Q: What are the molecules, and how does the starting design sit?

A: The target is the ribonuclease VapC from an unclassified Methanothrix, possibly just one domain of it: MIVIDTSVLIDALHRKEAALRKIRELEMKGETLCTTQINVLELYKGAYSPSKSEAALEKVKKLLKAFVVLTIDEDACDIFGELSPELRRRGEAIGDFDELIASIALANEAAILSGDSHFRRVPGLKAVLL

The starting binder is a nanobody: QVQLVESGGGLVQPGGSLRLSCAASGISISFAVAGWYRQAPGKQRELVARSVYTSATKYADSVKGRFTISRDNDKSTVYLQMNSLKPEDTAVYYCNIFYNDRGGLYRYESWGQGTQVTVSS

Here is the predicted structure of the unmutated complex.
């Protein structure tokens, strides 16, 4: 099970070869392809910026059909409650959204595929950089 | 990588109890992901119990209500309390810990050597 982060999903929407190849490679290995509700929110925010694009939103909705969308459950809440203050104590905070994404991934025993190296700061998270 | 030292396995009658220990001396486990896995002869290794930090726990359906994962962060030790043991619980039990290095930049995974649990009348 692997969570595909927003940076990689955006590259896939833009048809970037590295992202498409990596996603297809993981699918061919039998990985369950996931993302999170937080990643979905980030993609929707993009589709409405600087104004709503119905074409961009349609592409986002079509892309998301290929993924299992993981939700915030009670485990993710507990993990976030422990993780977020600890990262701040270390001076290694990665931002609330990324900490939430990481907490959802940890709650589901999932790795993360991201272009953002900050995910390597998260204790217990298997992070694959694109 | 740290060496994990497992103990507490053995032979026990059905309905009995055992407590497995996994000592991870030399690292902090408060922000580790810890798990117990088991492997019976001729079968694939399966997850038994998993703990993310101190609060988020997950159990295999076959052990829910009977097994409890816990940890003592001061002793850097992970436990599996096994109650109401059944013959199908017979396996080698492995501790797994996923933790950061001392610099915090890299993640490491360590496995114990395994401890035999045999449930037999």
């Amino acid at each position: 099970m692997i969570v595909i982060d927003t940076s990689v999903l955006i590259d896939a929407l833009h048809r970037k070869e590295a992202a498409l190849r990596k996603i297809r490679e993981l699918e061919m290995k039998g990985e369950t392809l996931c993302t999170t509700q937080i990643n979905v929110l980030e993609l929707y925010k993009g589709a409405y910026s600087p104004s709503k694009s119905e074409a961009a939103l349609e592409k986002v909705k079509k892309l998301l059909k290929a993924f299992v969308v993981l939700t915030i459950d009670e485990d993710a809440c507990d993990i976030f409650g422990e993780l977020s203050p600890e990262l701040r104590r270390r001076g290694e905070a990665i931002g609330d959204f990324d900490e939430l994404i990481a907490s959802i991934a940890l709650a589901n025993e999932a790795a993360i595929l991201s272009g953002d190296s900050h995910f390597r700061r998260v204790p217990g998270l298997k992070a694959v950089l694109l | 990588q740290v060496q994990l030292v497992e103990s507490g396995g053995g032979l026990v009658q059905p309905g009995g109890s055992l407590r497995l220990s996994c000592a991870a001396s030399g690292i902090s486990i408060s922000f580790a992901v810890a798990g117990w896995y088991r492997q019976a002869p001729g079968k694939q290794r399966e997850l038994v119990a998993r703990s993310v930090y101190t609060s988020a726990t997950k159990y295999a359906d076959s052990v829910k209500g009977r097994f409890t994962i816990s940890r003592d962060n001061d002793k850097s030790t992970v436990y599996l309390q096994m109650n109401s043991l059944k013959p199908e619980d017979t396996a080698v039990y492995y501790c797994n810990i996923f933790y950061n290095d001392r610099g915090g930049l890299y993640r490491y995974e360590s496995w114990g050597q395994g401890t035999q649990v045999t449930v037999s009348s």

Numbering is sequential along each chain, not an antibody scheme. All structures and binding effects here are computed, not measured.

The binder's CDR2 lies along the target's helical Asp75 to Leu83, with binder Tyr53 reaching across to target Pro123. CDR1 and CDR3 meet the target loop from Pro123 to Lys126. Each mutant is built on the incumbent, the best design so far, and compared with it.

Q: Binder Thr54 hydrogen-bonds to target Glu82 through both backbone and side chain. What does T54L do?

A: The predicted effect is strongly negative, with no reliable placement of the binder. A larger, greasy side chain probably fits poorly beside that carboxylate.

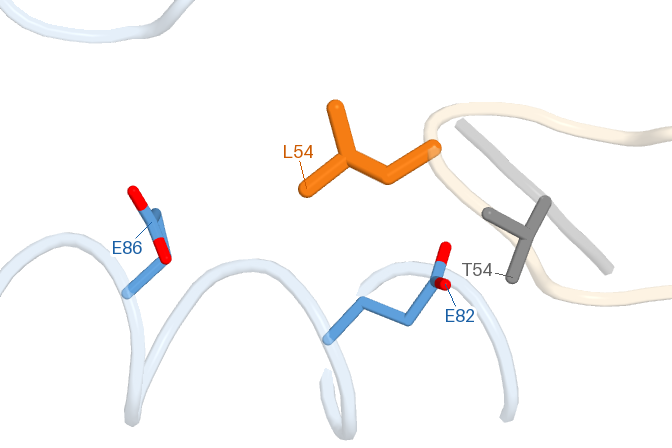
T54L beside target Glu82 and Glu86, with the old side chain gray, the new one orange and target residues blue. Here and below, any dashes link polar atoms that lie close in one sampled model; the description keeps to bonds found in a majority of the models.

Q: Binder Arg107 only grazes target Leu125. What about R107Q?

A: This has a positive predicted effect and becomes the incumbent. Gln107 bonds to the backbone of target Ala127, and binder Asn100 to that of Leu125. A shorter, neutral amide may suit this exposed backbone, which is flanked by basic residues.

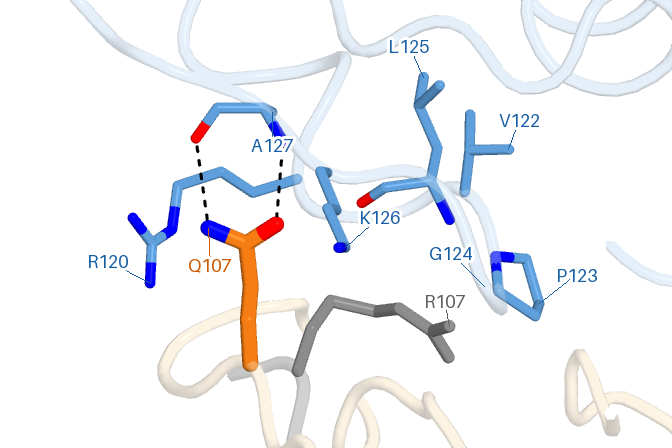
R107Q with target Arg120 and Val122 through Ala127.

Q: And T54S, Y99T and Y106E together? Binder Thr54 holds target Glu82, Tyr99 brushes target Gly124, and Tyr106 has no lasting contact.

A: The predicted effect is positive, so all three carry forward. Ser54 keeps both bonds, while Thr99 and Glu106 contribute little directly. Binder Arg102 gains a bond to target Arg90's backbone, though the two bonds just acquired disappear. No single change can take the credit.

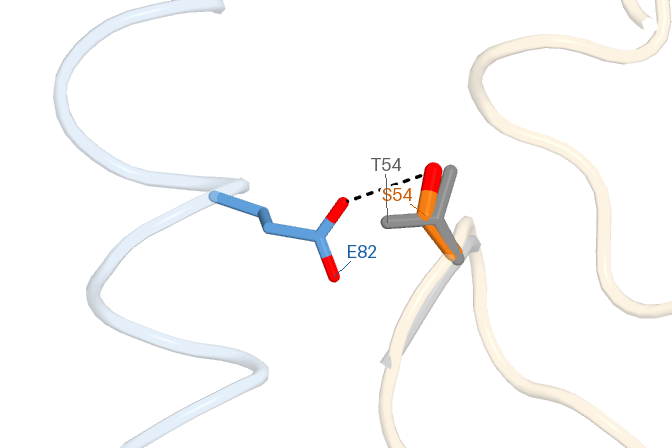
T54S beside target Glu82.

Q: Binder Ser54 bonds to target Glu82, Ala56 rests on target Asp75 and Ile79, and Gly103's backbone bonds to target Glu92. How do S54Y, A56N and G103S fare?

A: Their predicted effect is negative. Asn56 adds a bond to Asp75, but Tyr54 keeps only its backbone bond and Ser103 lets go of Glu92. Those losses may outweigh the gain.

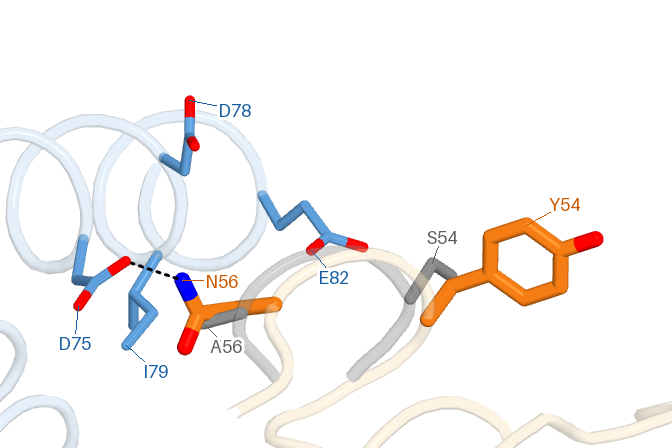
A56N and S54Y with target Asp75, Asp78, Ile79 and Glu82.

Q: What about V52P, F98L and T99D? Binder Val52 sits against target Ile79 and Leu106, Phe98 covers target Gly124 to Lys126, and Thr99 skims target Pro123 and Gly124.

A: A large negative effect is predicted, and the complex has no dependable pose. Proline could distort CDR2 and leucine could cover less of the target loop, but the causes cannot be separated.

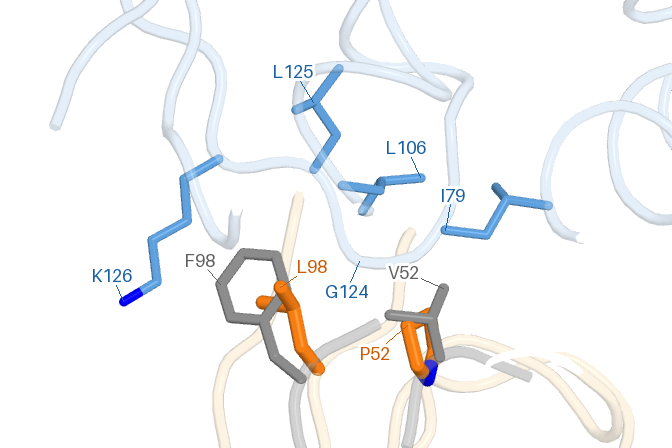
F98L and V52P with target Ile79, Leu106 and Gly124 through Lys126.

Q: Binder Phe31 lies against target Glu82, Glu86 and Pro123. What comes of F31M?

A: The predicted effect is neutral, so the incumbent stays. Met31 retains Glu86 and Pro123, while binder Arg102 loses its bond to target Arg90. The ring appears dispensable.

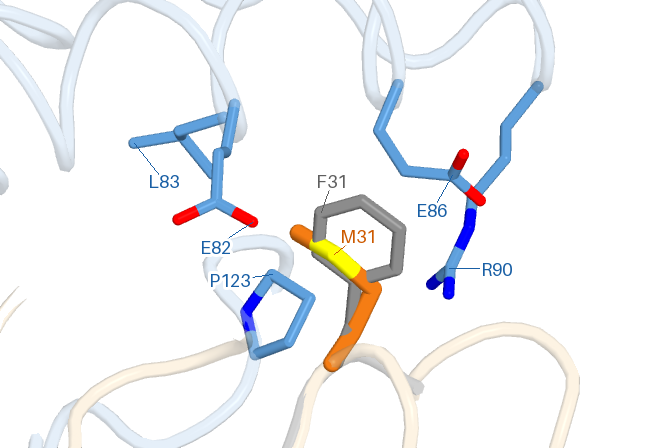
F31M with target Glu82, Leu83, Glu86, Arg90 and Pro123.

Q: And S30T with R102E? Binder Ser30 makes no persistent contact, while Arg102 leans on target Arg90 and bonds to its backbone.

A: The pair is predicted to be about neutral and is not kept. Thr30 stays clear. Glu102 forms salt bridges with target Arg89 and Arg90, but nearby target Glu86 may repel it enough to cancel the benefit.

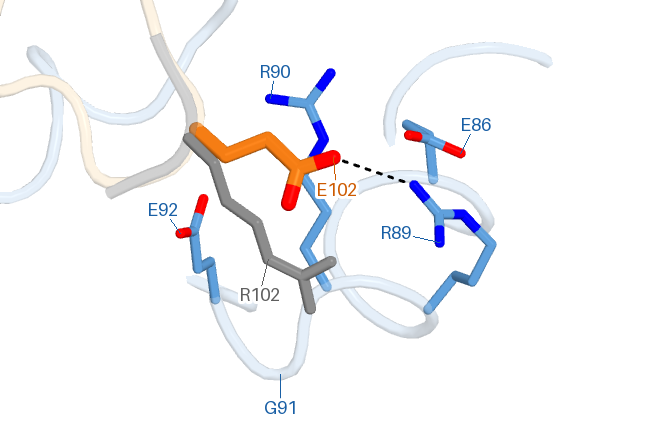
R102E with target Glu86 and Arg89 through Glu92.

Q: Binder Ser54 holds target Glu82, Thr99 skims the target loop, and Gln107 now bonds to target Leu125's backbone. What do S54T, T99Y and Q107E do?

A: Together they have a negative predicted effect. Thr54 keeps both bonds, Tyr99 makes no stable contact, and Glu107 loses its bond, perhaps because a carboxylate cannot donate to a backbone carbonyl. Binder Asn100 and Arg102 also lose bonds.

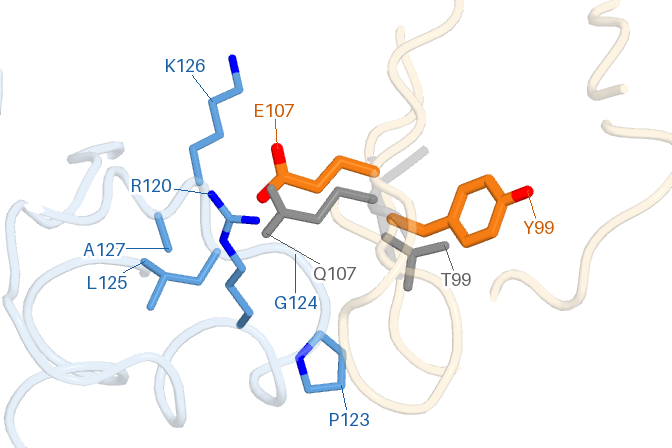
Q107E and T99Y with target Arg120 and Pro123 through Ala127.

Q: How about F31R, V52I and G104Q? Binder Phe31 meets target Glu82, Glu86 and Pro123, Val52 meets target Ile79 and Leu106, and Gly104 grazes target Arg120 and Arg121.

A: The prediction is sharply negative. Arg31 brings positive charge close to target Arg90, Ile52 loses Leu106, and binder Tyr53 shifts from Ile79 to Leu106. Gln104 adds little. Repulsion and disturbed packing are both plausible causes.

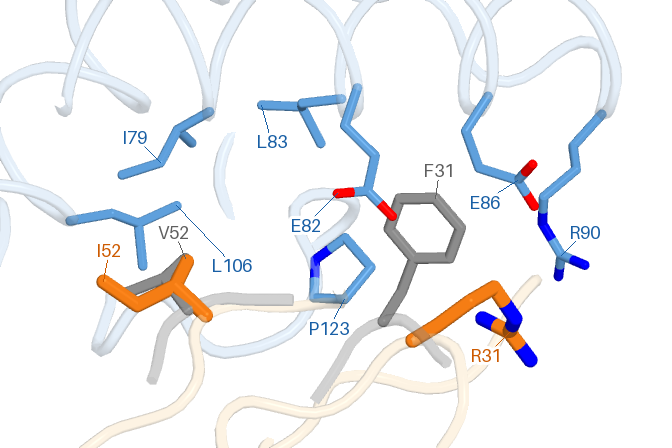
F31R and V52I with target Ile79, Glu82, Leu83, Glu86, Arg90, Leu106 and Pro123.

Q: What if F31M and R102E are combined, replacing the binder's ring near target Pro123 and its arginine against target Arg90?

A: The predicted effect is positive, making this the incumbent. Met31 reaches target Leu83, and Glu102 pairs with target Arg89. Binder Asn100 trades bonds to target Val122 and Gly124 for Arg90 and Arg121, Gln107 bonds to target Arg120's backbone, and Ser54 loses its side-chain bond. Neither change helped in its earlier mutant, so they may cooperate in settling CDR3.

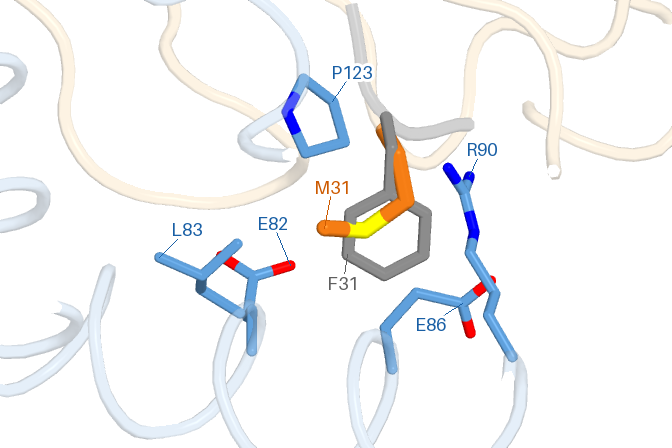
F31M with target Glu82, Leu83, Glu86, Arg90 and Pro123.

Q: Binder Gly103 bonds through its backbone to target Glu92. What does G103N do?

A: It is predicted to have a negative effect. Asn103 loses that bond, as serine did, and binder Met31 slips off target Leu83. The loop probably needs glycine's flexibility to present its backbone.

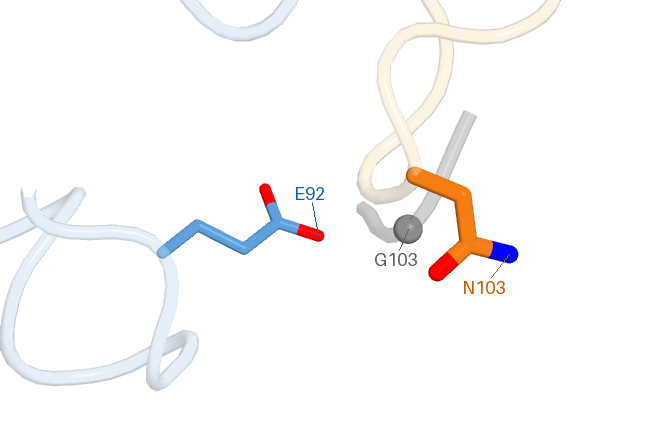
G103N beside target Glu92.

Q: And K58G with T99L? Binder Lys58 bonds to target Ala107's backbone, and Thr99 lightly meets target Pro123 and Gly124.

A: Here the predicted effect is heavily negative. Gly58 loses contact, Leu99 only brushes Gly124, and binder Asn100 releases target Arg90 and Arg121. Losing lysine's bond at a helix end may matter, though either change could be responsible.

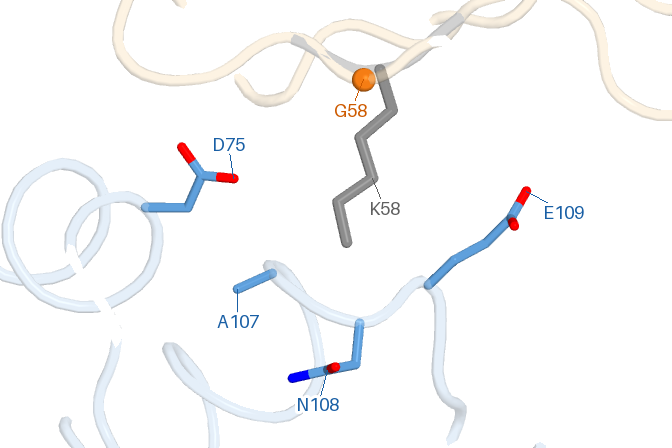
K58G with target Asp75, Ala107, Asn108 and Glu109.

Q: Binder Ser55 touches target Asp78 and bonds to Glu82, while Ala56 rests on target Asp75 and Ile79. What about S55N and A56L?

A: The predicted effect comes out negative. Leu56 keeps alanine's partners, but Asn55 leaves Asp78 and holds Glu82 only by its backbone. Binder Val52 loses target Leu106, suggesting that extra bulk displaces CDR2.

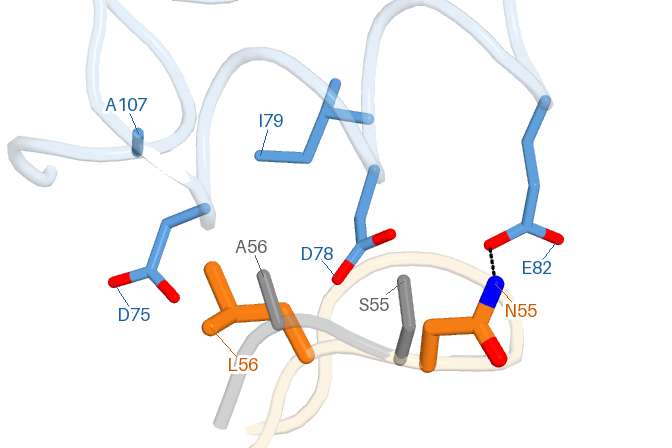
A56L and S55N with target Asp75, Asp78, Ile79, Glu82 and Ala107.

Q: Binder Tyr53 contacts target Ile79, Glu82, Leu83, Leu106 and Pro123, and bonds to Pro123's backbone. What happens with Y53N?

A: The predicted effect is strongly negative, leaving the binder's position uncertain. Asparagine is probably too small and polar for this largely hydrophobic pocket.

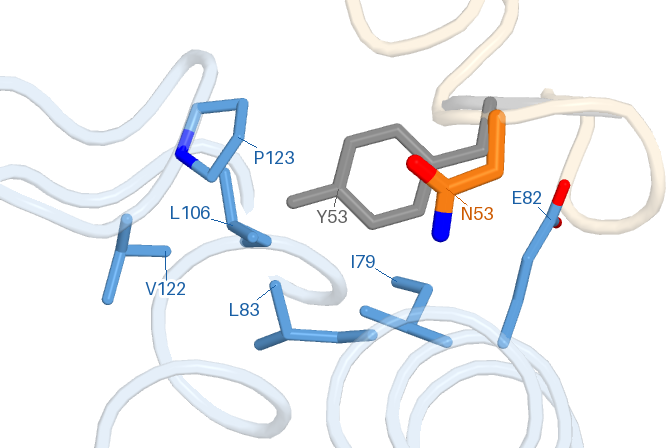
Y53N with target Ile79, Glu82, Leu83, Leu106, Val122 and Pro123.

Q: And Y53R, replacing the same ring in that pocket?

A: Again a large negative effect is predicted, without a trustworthy pose. Arginine has length, but it likely buries a charge and cannot reproduce the ring's fit.

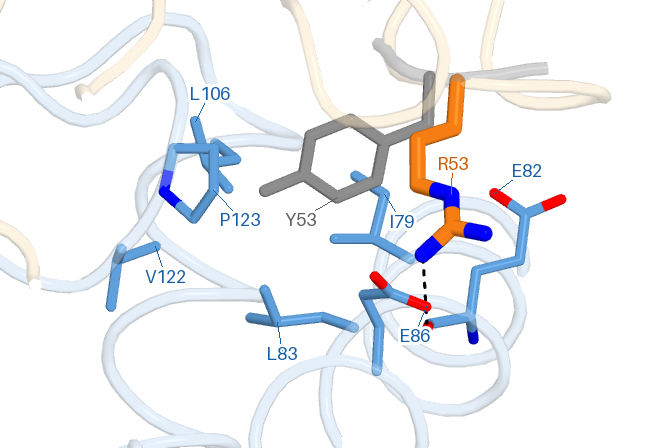
Y53R with target Ile79, Glu82, Leu83, Glu86, Leu106, Val122 and Pro123.

Q: Binder Thr99 just skims target Pro123 and Gly124. What does T99N do?

A: Its predicted effect is negative. Asn99 touches the same residues, so its own contacts offer no explanation. However, binder Asn100 swaps target Arg90 and Arg121 for Val122 and Gly124, hinting that threonine helps shape CDR3.

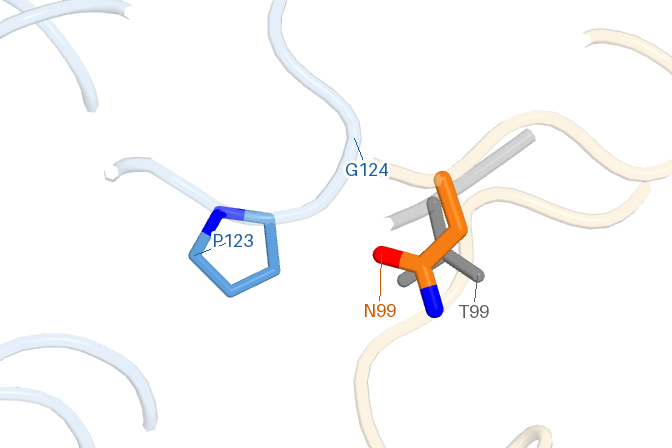
T99N beside target Pro123 and Gly124.

Q: Which design is best overall?

A: The incumbent carrying F31M, T54S, Y99T, R102E, Y106E and R107Q. Its modelled interface is confident, and the predicted effect relative to the start is strongly positive.

Its sequence is: QVQLVESGGGLVQPGGSLRLSCAASGISISMAVAGWYRQAPGKQRELVARSVYSSATKYADSVKGRFTISRDNDKSTVYLQMNSLKPEDTAVYYCNIFTNDEGGLEQYESWGQGTQVTVSS

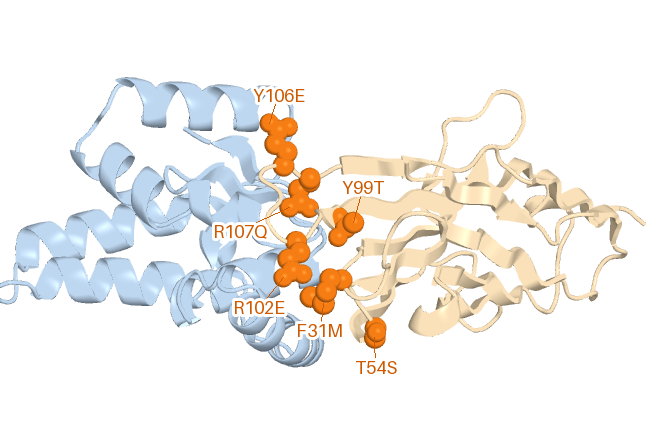
The final complex, with the target pale blue, the binder pale orange and side chains differing from the start as orange spheres.

Q: What does this target want from a binder?

A: The predictions favor tyrosine at binder position 53, in the pocket between target Ile79, Leu83, Leu106 and Pro123. Around it they favor small residues at 54 to 56 along the target's acidic helix, with hydrogen bonds to its Glu82. Binder Val52, Lys58 and Phe98 look worth keeping, though none is changed alone.

In CDR3 they favor Thr99, a flexible Gly103, and neutral amides at 100 and 107 that bond to the target loop's backbone. Glu102, facing target Arg89, is favored when paired with Met31.

They argue against replacing Tyr53 or Gly103 and against bulk at binder positions 54 to 56. Less certainly, they disfavor positive charge at 31 and either charge at 107.